# Tuning a minibinder against pyridoxine/pyridoxamine 5'-phosphate oxidase

The binder covered a mixed surface of pyridoxine/pyridoxamine 5'-phosphate oxidase, where helices, strands and loops presented aromatic side chains among charged ones. The 72-residue minibinder met this surface with its second and third helices, a loop and its C-terminal tail. All structures and binding changes described here were computed, not measured in a laboratory.

Target sequence: MRASYRSAGLAEEELAPGPYEQFDRWFKQAAESGLYEPNAMVVSTADADGRPSSRTVLLKHYDERGFVFYTNYGSRKGRELAANPYISLLFPWHPLARQVIVRGTAERTGRDETAAYFRTRPHGSQLGAWASDQSAVVGTRAELDRRYAELTARYPEGEQVPAPPEWGGFRVIAEAVEFWQGRENRLHDRLRYVLADGEWAVERLCP

Starting binder: MSAVEELKKEESEIKFPYLAQDLNMRILELLKEMKEEGLEGDEDYKELERLLEEFERRVREYNEEHEDYYED

Here is the predicted structure of the unmutated complex.
């Protein structure tokens, strides 16, 4: 039987010393609650002029060094992060009346790290990563199918598929992380870690 | 507790395939450090290789069973 997080709330004295350990606690609770794909997150980026865009992607790894996801560097999000490294991650854990909001900057991960993840993808998805210039206009579905068929011939099932040079990871280095817990009467607990002078400080925000 | 012992404990506690990828990355980093120190013959190195194979299998099975509804 799951505890009611809405009635228990979230207090400052219960927080972990840092946001990554606190995220680990809440992530594990979300996963144990049966929440569908707790690693799904909305990624928001902006172009050089500050025009935002968003999409849902999957978190693939996190530790004290940051939050990692994989993408095509030539996609809209990839081009925006190259021009403007600021990023927001939103984990919408609505069944628990929870959200986690990460703000920070993104940098590319190394190629060894990318290869380690890429080899765990299904073979068809590996070929899909090669066939697709993600976010680019393509004339027809048939053109994508033709590209995929050529890749199938080049890389039959069972053969190693290298990660495309433009396919790789971003590591998000947090500057602020908010833990949002829904409560009665709209008096939600909003506790934010903010990095200042190399140390994390906790702030309570008005709901 | 050694890093290997900690990872073995986490192996017994894994309930969710997507958390196994986090462990894969930790194991790869440790294997790299041990290899740079010439420890490829060490019993712990061999056990880390076994854990990596198991965790990669779990991640692959998850990826194969769950259609990717999300953008790269």
């Amino acid at each position: 039987m799951r505890a009611s997080y809405r009635s228990a709330g979230l207090a400052e004295e219960e927080l972990a010393p840092g946001p990554y350990e606190q995220f680990d606690r809440w992530f594990k609770q979300a996963a144990e609650s049966g929440l569908y794909e707790p690693n799904a997150m909305v990624v928001s980026t902006a172009d050089a002029d500050g025009r935002p865009s968003s999409r849902t992607v999957l978190l693939k790894h996190y530790d004290e060094r940051g939050f990692v996801f994989y993408t095509n560097y030539g996609s809209r999000k990839g081009r925006e992060l190259a021009a403007n490294p600021y990023i927001s991650l939103l984990f919408p854990w609505h069944p628990l009346a929870r959200q986690v909001i990460v703000r920070g900057t993104a940098e590319r991960t190394g190629r060894d790290e990318t290869a380690a993840y890429f080899r765990t993808r299904p073979h068809g998805s590996q070929l899909g990563a090669w066939a697709s210039d993600q976010s680019a206009v393509v004339g027809t579905r048939a053109e994508l199918d033709r590209r995929y068929a050529e890749l199938t011939a080049r890389y039959p099932e069972g053969e190693q598929v290298p990660a495309p040079p433009e396919w790789g990871g971003f590591r998000v280095i947090a500057e602020a992380v908010e833990f949002w817990q829904g409560r009665e009467n709209r008096l939600h607990d909003r506790l934010r870690y903010v990095l200042a002078d190399g140390e994390w400080a906790v702030e309570r925000l008005c709901p | 507790m050694s890093a290997v012992e900690e990872l073995k404990k986490e192996e017994s506690e894994i309930k969710f395939p997507y958390l196994a990828q986090d462990l894969n990355m930790r194991i790869l980093e440790l294997l790299k450090e041990m290899k740079e120190e010439g420890l490829e013959g060490d019993e712990d190195y061999k056990e880390l290789e076994r854990l990596l194979e198991e965790f990669e299998r779990r991640v692959r099975e998850y990826n194969e069973e769950h259609e990717d509804y999300y953008e790269d």

Each candidate was made from, and compared with, the best design so far, called the parent.

## 1. Methionine 25 to glutamine, glutamate 71 to aspartate

Mutating methionine 25 to glutamine and glutamate 71 to aspartate was predicted to leave the binder holding the target less tightly. In the parent, Met25 on helix 2 lay against target His61 and Glu113, while Glu71 in the tail touched target Arg55 and Gln134 and formed a salt bridge with Lys77. The candidate could not be placed reliably, and neither mutation could be blamed alone. Both were discarded.

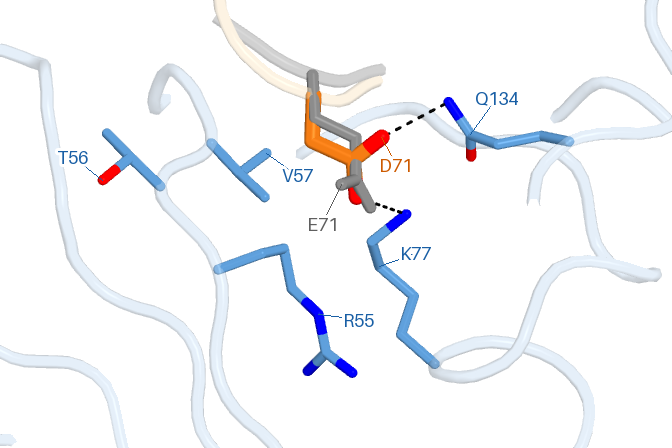
Glutamate 71 to aspartate, with the old side chain gray, the new one orange and target residues, including Arg55, Lys77 and Gln134, blue. Each close-up shows one of several predicted models, with close polar atoms joined by dashes; the discussion ignores those that don't recur across predictions.

## 2. Phenylalanine 16 to methionine, arginine 60 to tyrosine

With phenylalanine 16 changed to methionine and arginine 60 to tyrosine, the modelled complex seemed about as tightly bound. In the binder's loop, Met16 kept contact with target Ala31 but not Glu32. On helix 3, Tyr60 traded a hydrogen bond to the backbone of target Arg119 for packing along Thr120, Arg121 and Pro122. Gains and losses may have balanced, and the parent stayed.

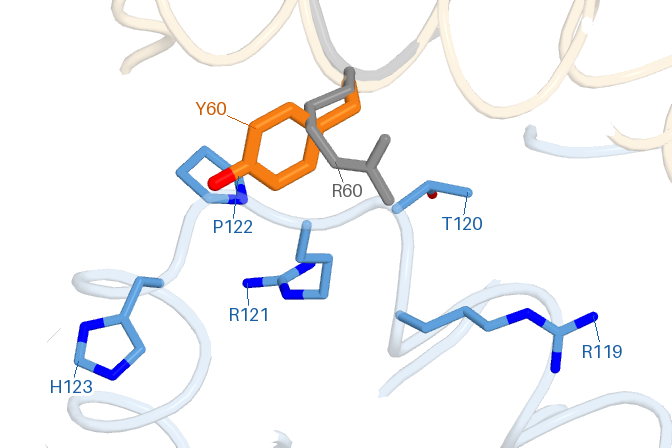
Arginine 60 to tyrosine, beside target Arg119 through His123.

## 3. Phenylalanine 16 to serine

For phenylalanine 16 to serine, the predicted effect on binding was neutral. The small serine lost the ring's contacts with target Ala31 and Glu32, and binder Arg60 and Tyr62 lost their hydrogen bonds, though binder Leu19 reached target Lys28. The ring therefore appeared dispensable, but serine was not adopted.

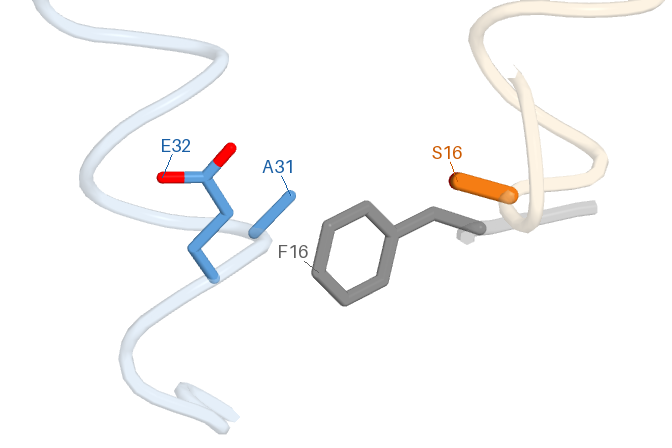
Phenylalanine 16 to serine, beside target Ala31 and Glu32.

## 4. Tyrosine 62 to asparagine

Changing the binder's tyrosine 62 to asparagine left predicted binding about as tight, so the parent remained. The shorter side chain on helix 3 no longer hydrogen-bonded to target Glu37. Either that bond was worth little, or new contacts, from binder Leu19 to target Lys60 and binder Asp68 to target Leu58, compensated.

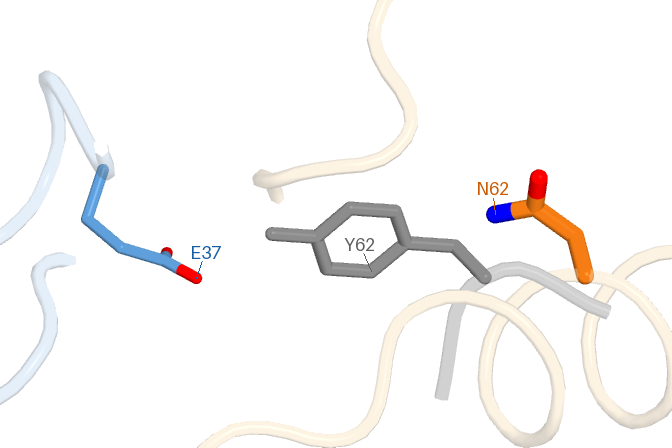
Binder tyrosine 62 to asparagine, near target Glu37.

## 5. Leucine 19 to phenylalanine

With leucine 19 mutated to phenylalanine, the computed complex seemed neither tighter nor looser. This helix 2 position already rested on target Phe27, and the larger ring also reached Lys28. The extra surface apparently added little, and leucine was retained.

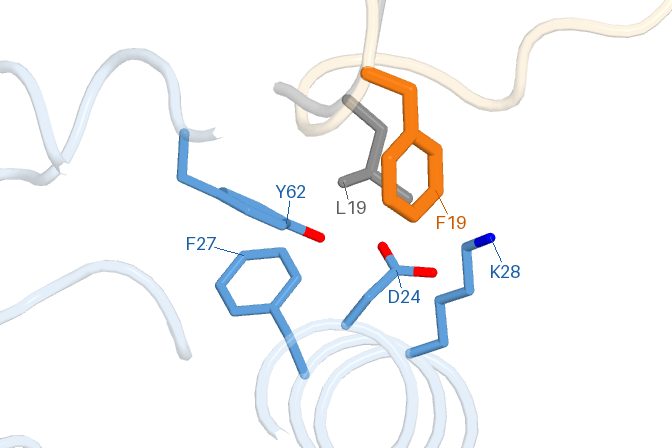
Leucine 19 to phenylalanine, near target Phe27 and Lys28.

## 6. Glutamate 71 to leucine

Glutamate 71 to leucine came out neutral for predicted binding and was not kept. Leucine only grazed target Lys77, giving up the salt bridge and the contacts with Arg55 and Gln134. The tail's charge pair thus seemed expendable, although a new hydrogen bond from binder Asn63 to target Thr120 may have offset some loss.

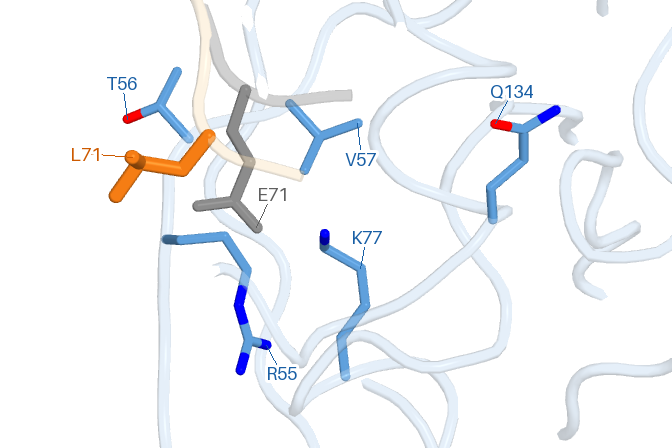
Glutamate 71 to leucine, among target Arg55, Lys77 and Gln134.

## 7. Glutamate 29 to arginine, glutamate 71 to aspartate

Mutating glutamate 29 to arginine and glutamate 71 to aspartate was expected to leave binding about as tight. On helix 2, Arg29 replaced a salt bridge to target Arg65 with a close approach of like charges. Binder Asp71 paired with target Arg121 instead of Lys77, while binder Asp72 lost its own bridge to that arginine. Neither mutation was kept. The tolerance of Asp71 here hinted, without proving it, that losing Met25 had hurt candidate 1.

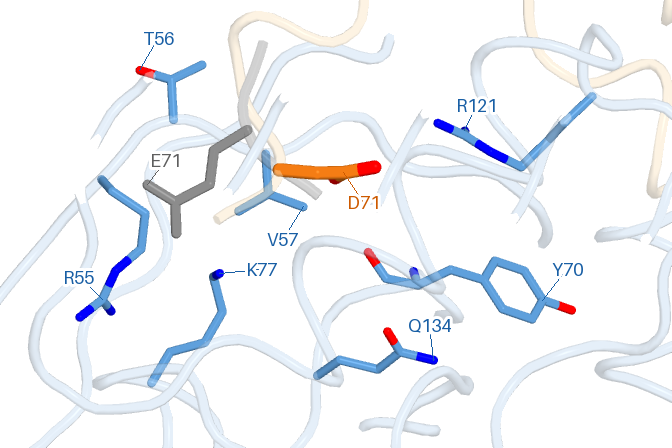
Glutamate 71 to aspartate, among target Arg55, Lys77, Arg121 and Gln134.

## 8. Aspartate 22 to asparagine

With aspartate 22 changed to asparagine, the modelled complex seemed far more tightly bound. Asp22, on helix 2, had touched and hydrogen-bonded to target His61. Asn22 lay against both His61 and Tyr62 on that target strand and hydrogen-bonded to the latter's backbone, while binder Gln21 also gained contact with target His61.

Asparagine is about the size of aspartate, but it can donate hydrogen bonds and is less costly to bury because it is uncharged. Either property could explain the gain. This candidate became the parent.

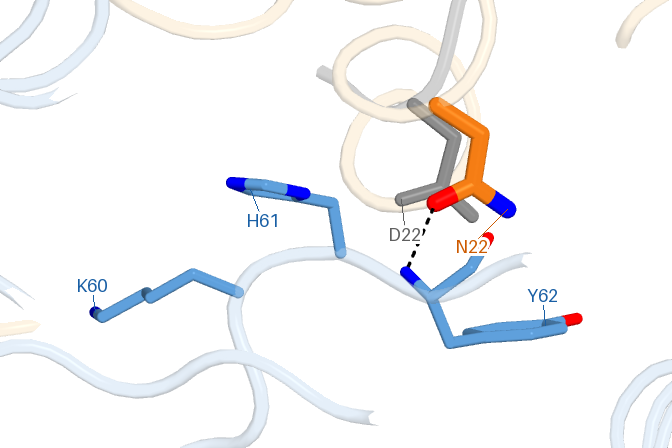
Aspartate 22 to asparagine, against target Lys60, His61 and Tyr62.

## 9. Glutamate 56 to glutamine

The computed effect of glutamate 56 to glutamine was strongly unfavorable for binding, and the mutation was rejected. Glu56 on helix 3 had leaned on target Arg119 and Thr120, forming a salt bridge with the arginine. Glutamine removed the charge, but with no trustworthy placement of the candidate, the contacts could not establish the cause.

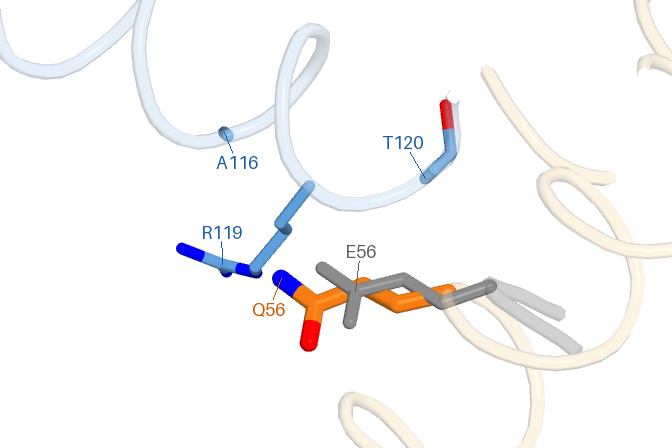
Glutamate 56 to glutamine, laid onto the parent's pose near target Ala116, Arg119 and Thr120.

## 10. Asparagine 22 to valine

Asparagine 22 to valine was predicted to leave the binder holding on far less tightly. Valine still touched target Tyr62, and its backbone hydrogen-bonded to His61, but the bond to the target Tyr62 backbone disappeared. A nonpolar side chain cannot supply that bond, which suggested that removing charge was not enough here. Asn22 stayed.

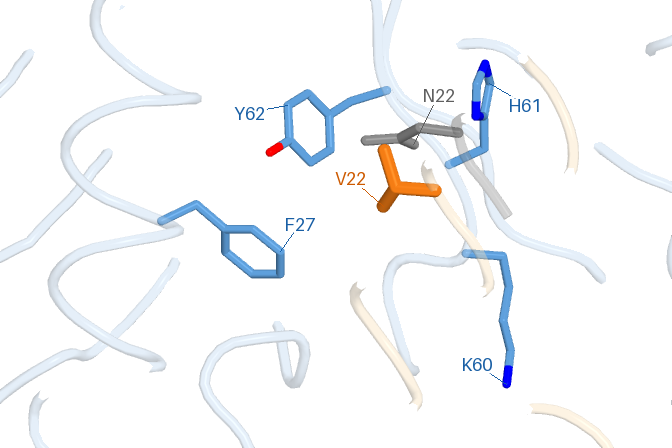
Asparagine 22 to valine, near target Phe27, His61 and Tyr62.

## 11. Aspartate 72 to arginine

With aspartate 72 mutated to arginine, the predicted complex seemed about as tightly bound. The binder's last residue lost its salt bridge to target Arg121 and its hydrogen bonds to Thr71 and Trp167. Its backbone still bonded to target Lys77 and Gln134, perhaps explaining why the charge reversal was tolerated. The parent was unchanged.

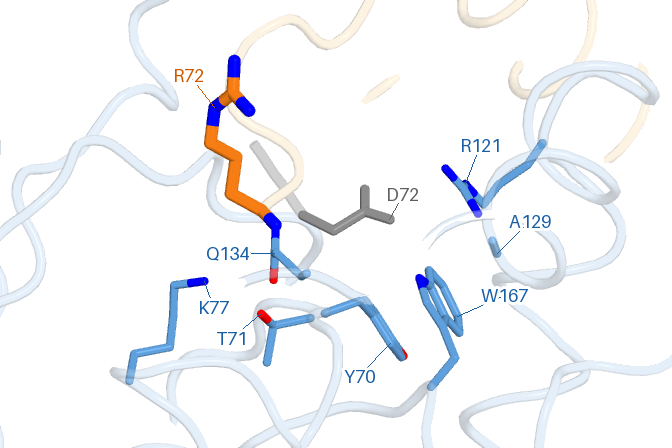
Aspartate 72 to arginine, among target Thr71, Lys77, Arg121, Gln134 and Trp167.

## 12. Phenylalanine 16 to asparagine, glutamate 29 to arginine

Together, phenylalanine 16 to asparagine and glutamate 29 to arginine were favorable for predicted binding. Asn16 merely brushed target Ala31. Glu29 had paired with target Arg65 but sat near the negative Asp63, whereas Arg29 bridged to target Glu64 while lying against the positive Arg65. Binder Met25 also gained contacts with target Ala116 and Tyr117.

Arginine may have suited this partly acidic patch, but it had brought no gain in candidate 7, and neither mutation was tested alone. Both passed into the new parent.

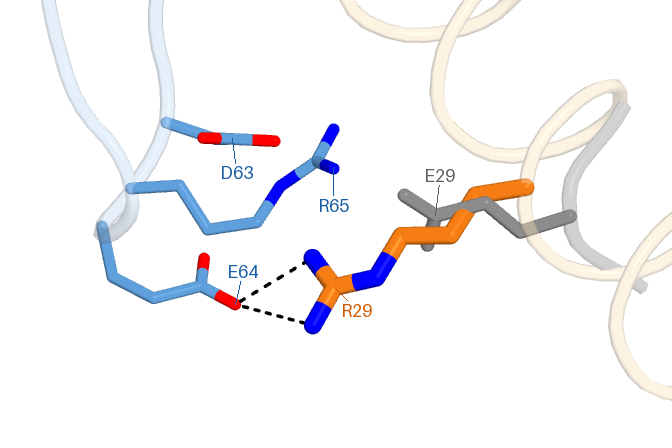
Glutamate 29 to arginine, facing target Asp63, Glu64 and Arg65.

## 13. Glutamine 21 to glycine

Glutamine 21 to glycine was expected to loosen the binder's hold. Gln21 on helix 2 had rested against target His61 and Tyr117, whereas glycine scarcely reached Lys60 and His61. Binder Met25 also lost touch with target Ala116 and Tyr117. Lost packing and glycine's tendency to destabilize helices were both plausible causes, and glutamine was retained.

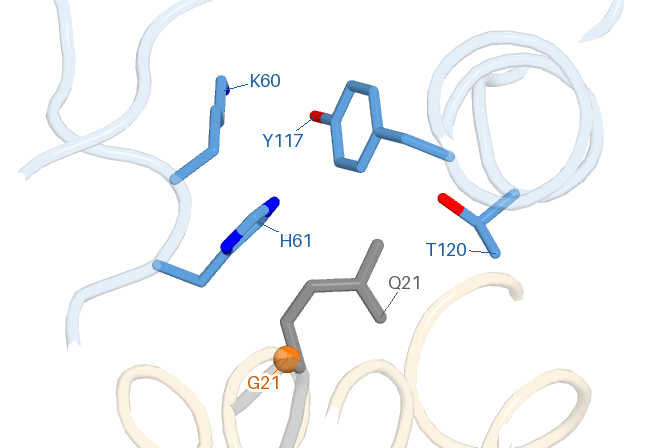
Glutamine 21 to glycine, near target Lys60, His61, Tyr117 and Thr120.

## 14. Tyrosine 18 to isoleucine

With tyrosine 18 changed to isoleucine, the modelled complex seemed more tightly bound. This helix 2 position kept its contacts with target Phe27 and Asn39, gave up Pro38, and gained target Lys60 and Tyr62. The compact, branched side chain probably fitted better against the strand already engaged by binder Asn22. The candidate became the parent.

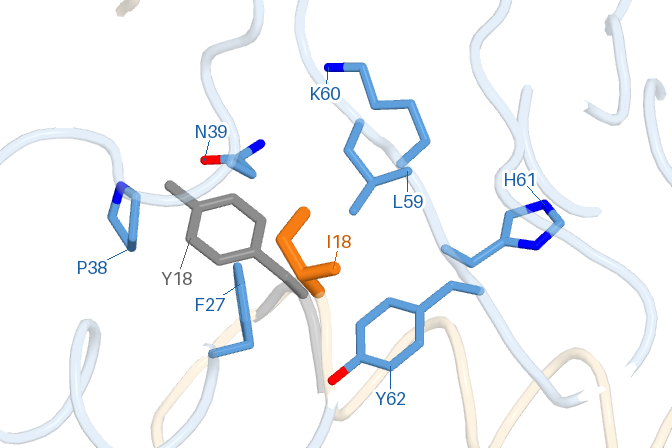
Tyrosine 18 to isoleucine, among target Phe27, Pro38, Asn39, Lys60 and Tyr62.

## 15. Asparagine 63 to aspartate

For asparagine 63 to aspartate, the predicted effect on binding was unfavorable. This helix 3 residue still touched target Pro122 but lost its hydrogen bond to the Thr120 backbone, likely because aspartate lacks the amide's donor group. Binder Val59 also parted from target Thr120. The mutation was dropped.

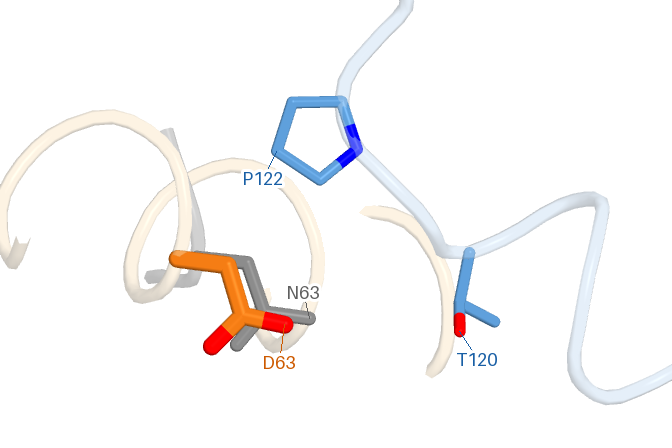
Asparagine 63 to aspartate, beside target Thr120 and Pro122.

## 16. Arginine 60 to leucine

Arginine 60 to leucine left computed binding about as tight and was not carried forward. Leucine lost the hydrogen bond to the backbone of target Arg119, stayed against Thr120 and added Pro122. As with tyrosine in candidate 2, packing seemed able to stand in for that bond.

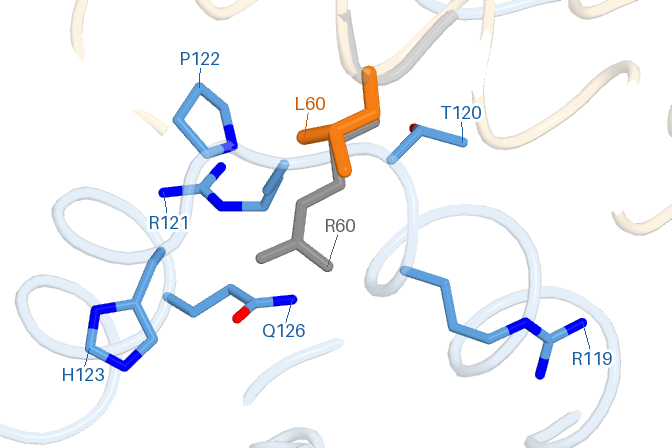
Arginine 60 to leucine, near target Arg119, Thr120 and Pro122.

## 17. Glutamate 56 to glutamine

With glutamate 56 changed to glutamine in the current parent, the modelled complex seemed about as tightly bound. Gln56 lost the salt bridge but lay against target Arg119 and Thr120 and hydrogen-bonded to the Ala116 backbone. The same mutation had fared far worse in candidate 9, before binder positions 16, 18 and 29 changed, so its cost may have depended on the rest of the interface. Glu56 was retained.

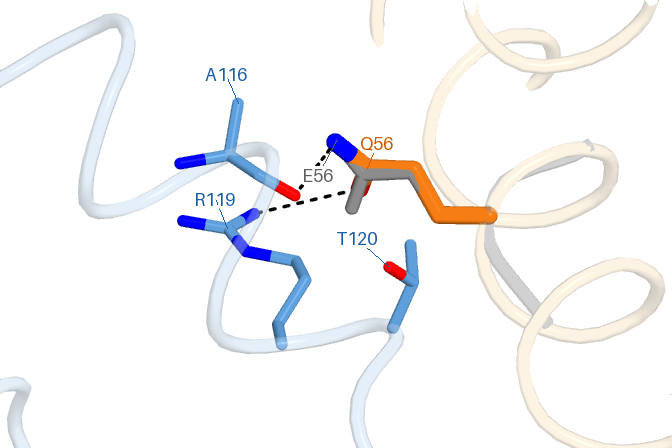
Glutamate 56 to glutamine, beside target Ala116, Arg119 and Thr120.

## 18. Asparagine 22 to tryptophan

Asparagine 22 to tryptophan was strongly unfavorable for predicted binding and was rejected. No dependable bound arrangement emerged. The bulky ring presumably could not fit against target His61 and Tyr62 or reproduce asparagine's hydrogen bond to the backbone there.

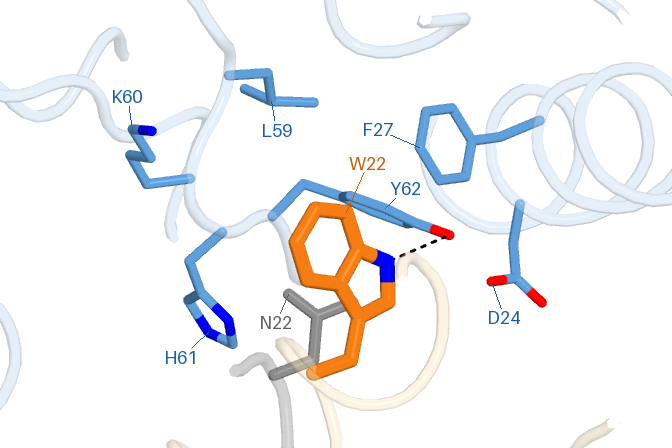
Asparagine 22 to tryptophan, near target Phe27, Lys60, His61 and Tyr62.

## What the target wanted from a binder

Candidate 14 was the best design, with far better predicted binding than the start. It carried phenylalanine 16 to asparagine, tyrosine 18 to isoleucine, aspartate 22 to asparagine and glutamate 29 to arginine.

Final binder: MSAVEELKKEESEIKNPILAQNLNMRILRLLKEMKEEGLEGDEDYKELERLLEEFERRVREYNEEHEDYYED

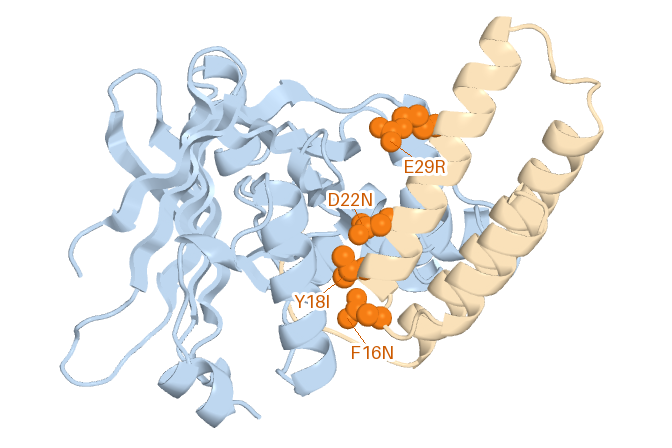
The final complex, with the target pale blue, the binder pale orange and the side chains that differ from the start as orange spheres.

The predictions favored a close fit between binder helix 2 and the target strand around His61. Above all, they favored a small neutral amide at binder position 22, able to hydrogen-bond to the backbone of target Tyr62. Around it, they preferred a branched hydrophobic residue at 18, glutamine's reach at 21 and, less certainly, methionine at 25. Asn16 and Arg29 were supported only as a pair. On helix 3, they favored another backbone-binding amide at 63, and glutamate was the safer choice at 56.

Binder positions 19, 60, 62, 71 and 72 tolerated changes, even some that removed salt bridges. The choices to avoid, by these predictions, were aspartate at 22 or 63, valine or tryptophan at 22, and glycine at 21.